How do you grip a protein surface where greasy side chains sit among long, positively charged ones? That is the problem posed by this site on the small ribosomal subunit protein uS15 from Synechococcus elongatus, where leucine, isoleucine and phenylalanine share space with lysine and arginine.

The target sequence is: MSLTQARKQEIFEAYQIHPTDTGSADVQVAVLSERISRLSQHLQQNKKDFASRTGLLRLIGQRKRLLAYILKQDRDRYKALIERLGIRG

The starting design, a 94-residue minibinder, is: RARRYFRRMSSRLGRLMAELADIIDEQAEKVSDEDSETALKVLMSQLETAAEASEGAHEAFLAVVENALEFARALGARDAIRGIRRIRRRARRL

In silico complex, binder last:
Amino acid sequence: MSLTQARKQEIFEAYQIHPTDTGSADVQVAVLSERISRLSQHLQQNKKDFASRTGLLRLIGQRKRLLAYILKQDRDRYKALIERLGIRG
Amino acid sequence: RARRYFRRMSSRLGRLMAELADIIDEQAEKVSDEDSETALKVLMSQLETAAEASEGAHEAFLAVVENALEFARALGARDAIRGIRRIRRRARRL
């Protein structure tokens, strides 16, 4: 599920840690989280959209990989990010 | 229940489906985050769809195996990865 450019900009501004460094990983997790939320809601309304189900699997996997990367870099950054996004676990 | 459903098929493909279902169930008992629970439920649903296919069940199963392997790698679940790779190897020989 695609996001509008305005929404992407809002996420970028909210989650950017530093303009010139790895802050883009936090932004990517935030963008993925928004896409996961929208696609999950779409699937509640469209249960037979099997292509979107595969897409949801891939988005979740991508987010888990990025979160694992962030955790390796900085445990406190990881904890702050998952708390801010409401990611359980 | 999922294992009994797949074993009812009484074929080599059906046995591999039951094995994958077991791995998915084991991972579902281990994860605690809602998104992983959702993803594993989607994987089980895809497997059930493949098992009910009148034609193309083998191709559908191989696609589910690839999806399951990709997600197991995202989880870092080494035992699941190993088991799914074995299933994939055996399924490709059918």

Every structure and binding change here is a computational prediction, not an experimental observation. Each candidate carries mutations in the binder and is compared with the template, the best design so far.

The first candidate combines p.Ala39Asp, p.Val42Gln and p.Leu75Glu. On the binder's third helix, Ala39 rests against target Ile60, and Val42 against target Arg53 and Leu57; on the fourth, Leu75 meets target Lys64. Binding drops sharply, per the model, and no reliable pose emerges. Polar replacements probably suit these nonpolar contacts poorly.

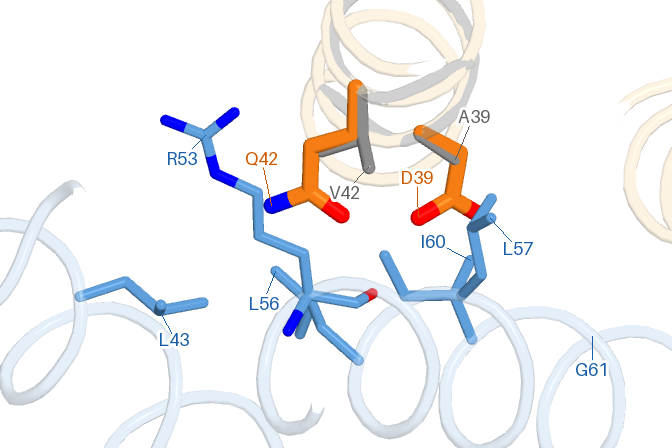
Mutations p.Val42Gln and p.Ala39Asp are overlaid on the template's pose near target Arg53, Leu57 and Ile60, with old side chains gray, new ones orange and target residues blue. The close-ups each come from a single predicted structure, whose polar contacts are dashed; the text follows the consensus of the predictions, so the two can differ.

Next, p.Ser32Arg changes a loop serine that has no lasting contact with the target. The variant's predicted affinity is about the same. Arginine finds no steady partner either, which may be why, and the template stays.

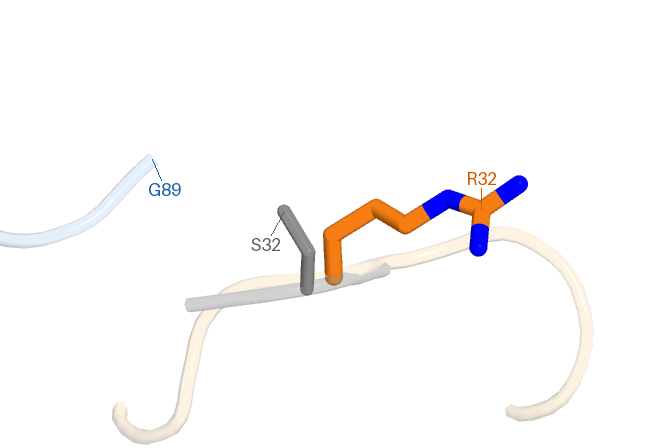
Mutation p.Ser32Arg is shown with target Gly89.

The pair p.Asp33Asn and p.Asp35Trp replaces two acids. Loop residue Asp33 forms a salt bridge with target Lys64, while third-helix Asp35 bridges to target Arg63 and touches Ile60. If the binder takes on both, engagement will likely be severely impaired. The complex cannot be modelled confidently, plausibly because two charge pairs disappear together.

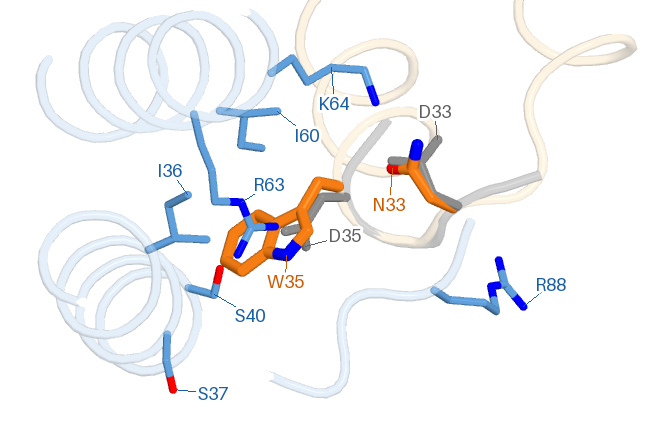
Mutations p.Asp35Trp and p.Asp33Asn are overlaid on the template's pose near target Ile60, Arg63 and Lys64.

Another candidate carries p.Leu43Lys, p.Phe71Gln and p.Ala74Val. Third-helix Leu43 contacts target Leu57. On the fourth helix, Phe71 covers target Ile60, Gly61 and Lys64, and Ala74 meets target Gly61 and Arg65. Modelled binding falls steeply, leaving no dependable pose. Lysine beside a target leucine may be costly, but the three effects cannot be separated.

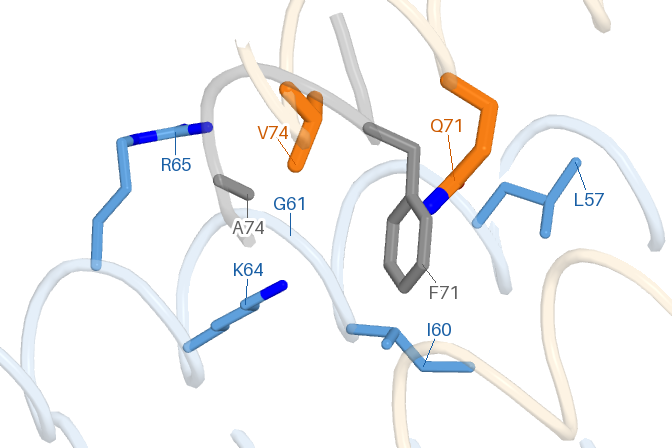
Mutations p.Phe71Gln and p.Ala74Val appear with target Ile60, Gly61, Lys64 and Arg65.

Now p.Asp35Trp comes with p.Asn67Thr, replacing the partner of target Arg63 and a fourth-helix asparagine that grazes target Thr54 and Leu57. Predicted affinity decreases greatly, and the binder's placement is uncertain. Tryptophan at 35 is the shared suspect in two such losses, though it is never tested alone.

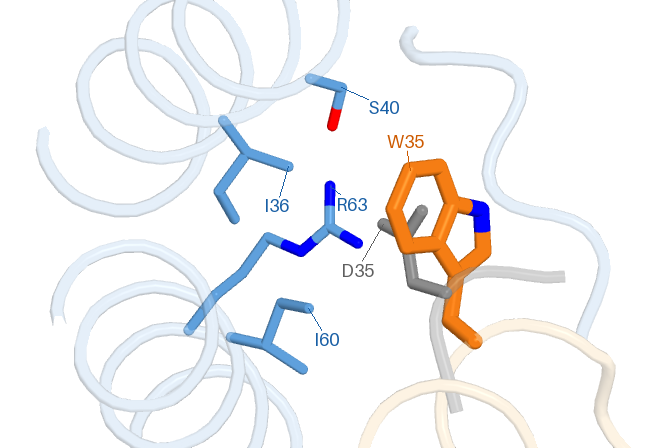
Mutation p.Asp35Trp is shown with target Ile60 and Arg63.

On the third helix, p.Ser36Trp and p.Val42Ile replace a serine hydrogen-bonded to target Lys64 and the valine against target Arg53 and Leu57. With these, engagement will likely be impaired. No trustworthy pose shows why, though added bulk could crowd the interface.

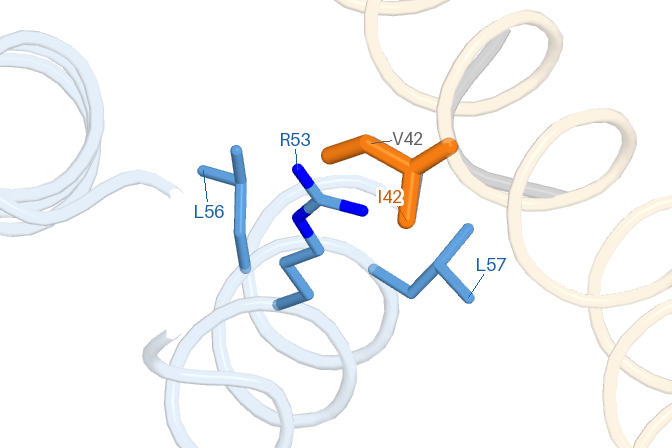
Mutation p.Val42Ile is overlaid on the template's pose near target Arg53, Leu56 and Leu57.

The next set is p.Glu34Leu, p.Ala74Val and p.Leu75Tyr. Third-helix Glu34 brushes target Arg88, while the other two lie against target Gly61, Lys64 and Arg65. Binding drops, per the model. The pose is unresolved, so crowding by the larger fourth-helix residues is only a guess.

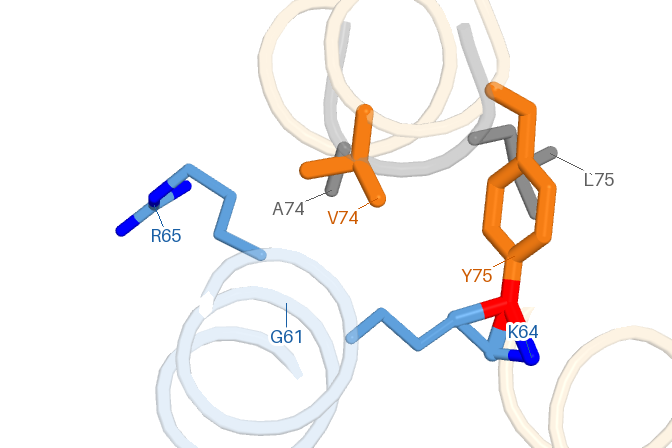
Mutations p.Ala74Val and p.Leu75Tyr appear with target Gly61, Lys64 and Arg65.

With p.Ser32Ala and p.Leu75Lys, the changes fall on the unengaged loop serine and the leucine beside target Lys64. Computed affinity decreases sharply, with no convincing bound arrangement. Since position 32 tolerates arginine, repulsion between the two lysines seems the likelier cause.

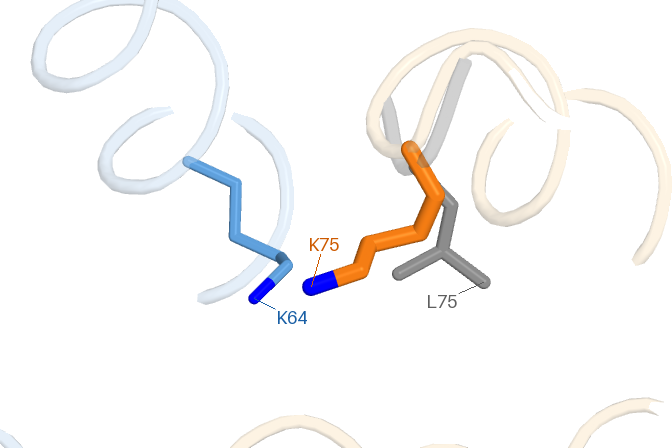
Mutation p.Leu75Lys is overlaid on the template's pose beside target Lys64.

Three third-helix acids change in p.Glu34Arg, p.Asp35Phe and p.Glu37Pro. The first skims target Arg88, the second contacts target Ile60 and Arg63, and the third has no steady partner. If the binder adopts these, engagement will likely be weakened. No clear pose results. Losing negative charge near a basic surface may hurt, and proline can disturb a helix.

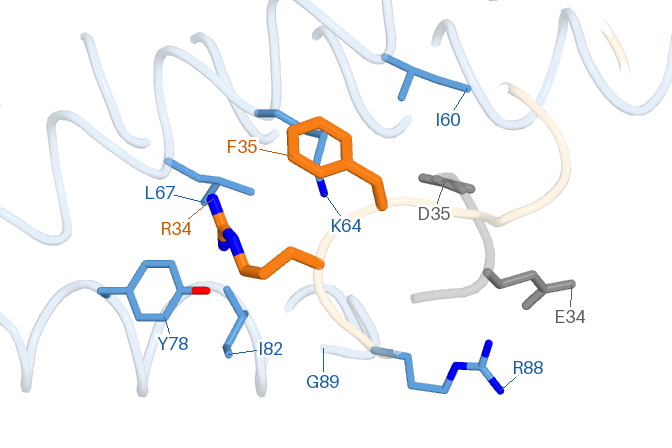
Mutations p.Asp35Phe and p.Glu34Arg are overlaid on the template's pose near target Ile60, Lys64 and Arg88.

Still on the starting template, p.Ala74Asp replaces the alanine facing target Gly61 and Arg65. Modelled binding rises greatly. Asp74 forms a salt bridge with target Arg65, the likely reason for the gain. Elsewhere, binder Asp33 meets target Gly89 and binder Glu34 hydrogen-bonds to the backbone of target Arg88, while binder Phe71 and Leu75 lose some packing. This becomes the template.

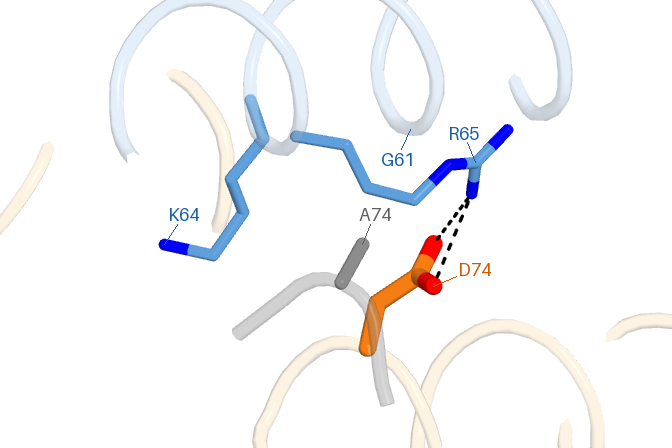
Mutation p.Ala74Asp is shown with target Gly61, Lys64 and Arg65.

On the fourth helix, p.Ala60Leu and p.Phe71Asn replace an alanine that just reaches target Phe50 and a ring resting on target Lys64. Predicted affinity increases. Leu60 presses against target Phe50, while Asn71 has no stable contact. Target Lys64 gains packing from binder Asp35 but loses its bridge to Asp33. Better burial of the target's aromatic ring plausibly helps, and both mutations carry forward.

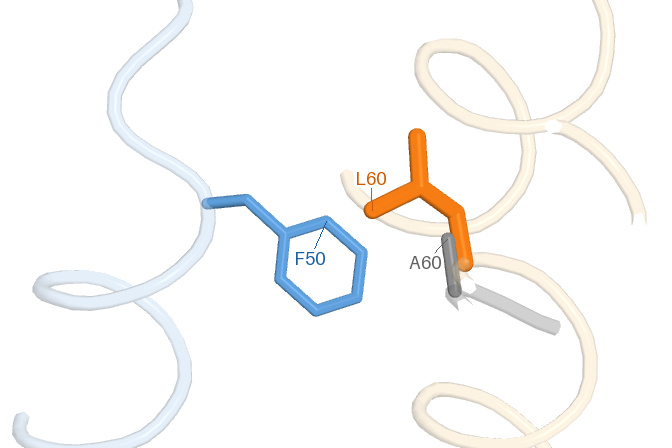
Mutation p.Ala60Leu is shown with target Phe50.

Then come p.Glu34Asp, p.Thr38Leu and p.Asn71Val. Glu34 holds the backbone of target Arg88, third-helix Thr38 touches target Ile60, and Asn71 is unengaged. With all three mutations, engagement will likely be enhanced. Asp34 keeps the hydrogen bonds and adds a salt bridge to target Arg88, Leu38 lies on target Ile60, and Val71 grazes target Leu57. Binder Asp33 regains target Lys64, and binder Val42 reaches target Leu56. Charge pairing and greasier packing may both contribute, and all three join the template.

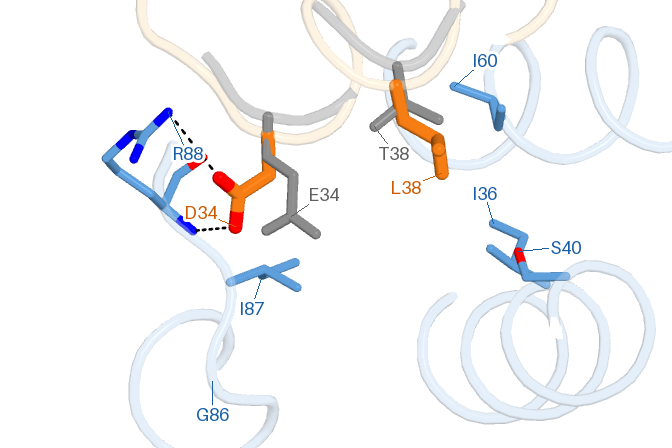
Mutations p.Glu34Asp and p.Thr38Leu appear with target Ile60 and Arg88.

Another candidate combines p.Ser32Asp, p.Arg73Glu and p.Leu75Val. Ser32 now has a backbone hydrogen bond to target Arg88, fourth-helix Arg73 has no regular partner, and Leu75 only brushes target Lys64. Binding holds roughly steady, per the model. Those contacts are unchanged, though binder Asp74 now touches target Lys64. Extra acids seem to add little without new salt bridges, and the template stays.

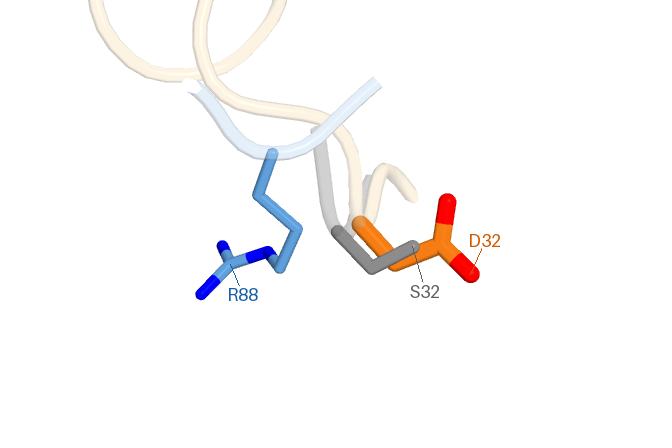
Mutation p.Ser32Asp is shown with target Arg88.

The mutations p.Asp33Tyr and p.Gln46Phe introduce two rings. Asp33 pairs with target Lys64 and touches Gly89. Third-helix Gln46 lies against target Phe50 and Arg53, hydrogen-bonding to Thr54 and the Phe50 backbone. Predicted affinity decreases greatly. Phe46 keeps the packing but cannot make those bonds, and Tyr33 shifts to target Arg88, which loses its bridges to binder Asp34 and Glu37. Binder Val42 also leaves target Arg53. The combined polar losses probably explain the drop.

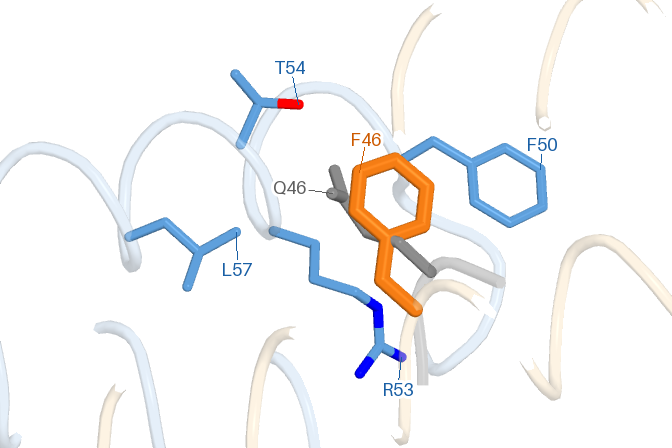
Mutation p.Gln46Phe appears with target Phe50, Arg53 and Thr54.

Alone, p.Leu43Val shortens the side chain against target Leu57. If the binder takes it on, engagement will likely be preserved. Valine keeps that contact, apparently well enough. Binder Asp34 gains target Ile87, while binder Asp33 and Ser36 lose their bonds to target Lys64. The template is unchanged.

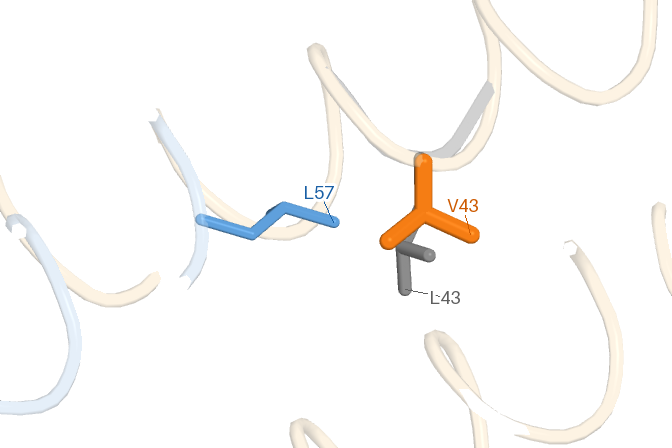
Mutation p.Leu43Val is shown with target Leu57.

The pair p.Asp33His and p.Ala39Ser alters the acid bridging to target Lys64 and an alanine lightly touching target Leu57 and Ile60. Modelled binding drops. His33 still meets target Gly89 but lacks the salt bridge, and Ser39 keeps the light contacts. Either the lost charge or a hydroxyl among nonpolar neighbors could be responsible.

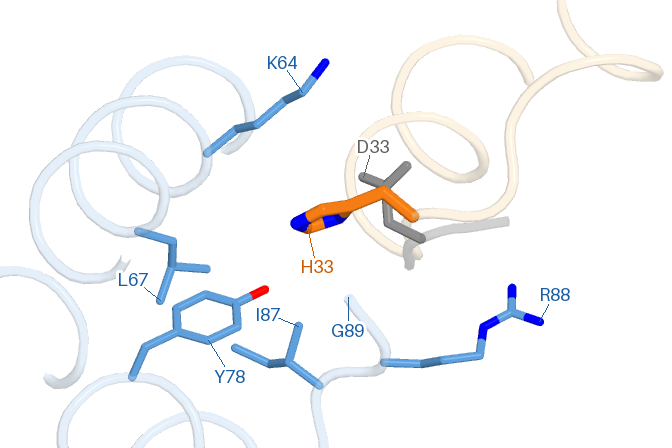
Mutation p.Asp33His appears with target Lys64, Arg88 and Gly89.

In p.Asp34Met, p.Thr49Asp and p.Leu60Met, the first position engages target Arg88, while third-helix Thr49 and fourth-helix Leu60 touch target Phe50. Predicted affinity is roughly maintained. Met34 loses the salt bridge but keeps the backbone-to-backbone bond and lies against target Ile87 and Arg88. Asp49 bridges to target Lys48 and Arg53, and Met60 stays on Phe50. Binder Glu52 also pairs with target Lys48, while binder Asp33 and Ser36 release target Lys64. Gains and losses may cancel, and the template stays.

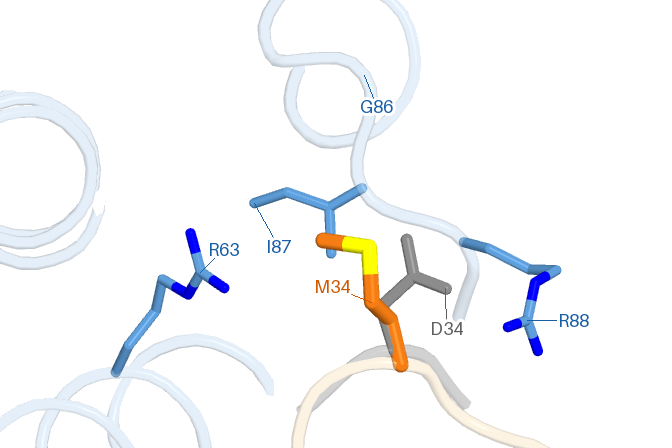
Mutation p.Asp34Met is shown with target Ile87 and Arg88.

The best design overall carries p.Glu34Asp, p.Thr38Leu, p.Ala60Leu, p.Phe71Val and p.Ala74Asp. Its predicted binding is far better than the start's, and its interface is modelled with confidence.

Its sequence is: RARRYFRRMSSRLGRLMAELADIIDEQAEKVSDDDSELALKVLMSQLETAAEASEGAHELFLAVVENALEVARDLGARDAIRGIRRIRRRARRL

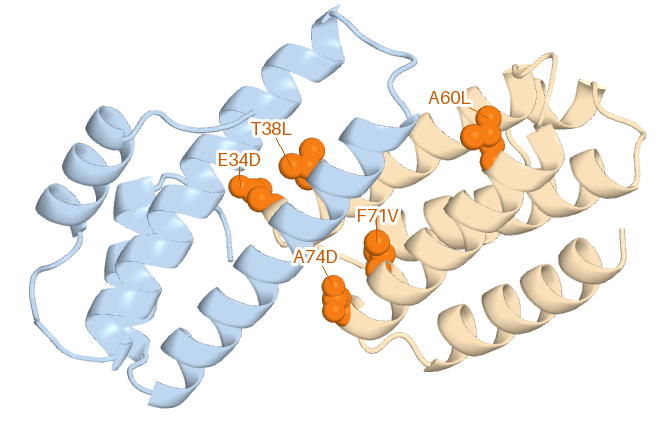
The whole complex shows the target in pale blue and the binder in pale orange, with side chains that differ from the start as orange spheres.

The predictions favor a nonpolar center surrounded by well-placed acids. The clearest case is binder Asp74 opposite target Arg65. Binder Asp33 and Asp35 pair with target Lys64 and Arg63, while binder Asp34 and Glu37 meet target Arg88, although not every bridge is indispensable.

In the center, the favored side chains at binder positions 38, 42 and 43 are aliphatic, covering target Leu56, Leu57 and Ile60, with leucine or valine serving at 43. Target Phe50 suits leucine or methionine at binder position 60, supported by Ala63 and Val64. Binder Gln46 and Asn67 supply hydrogen bonds to target Thr54, and binder Ser36 and Ser45 to target Lys64 and Arg53.

The cautions come from combined mutations, so they are less certain. The predictions discourage aromatic replacements at binder positions 33, 35, 36 and 46, polar or charged groups at 39, 42 and 43, and a charge at 75. They favor negative charge where it can reach a basic partner while leaving the nonpolar center intact.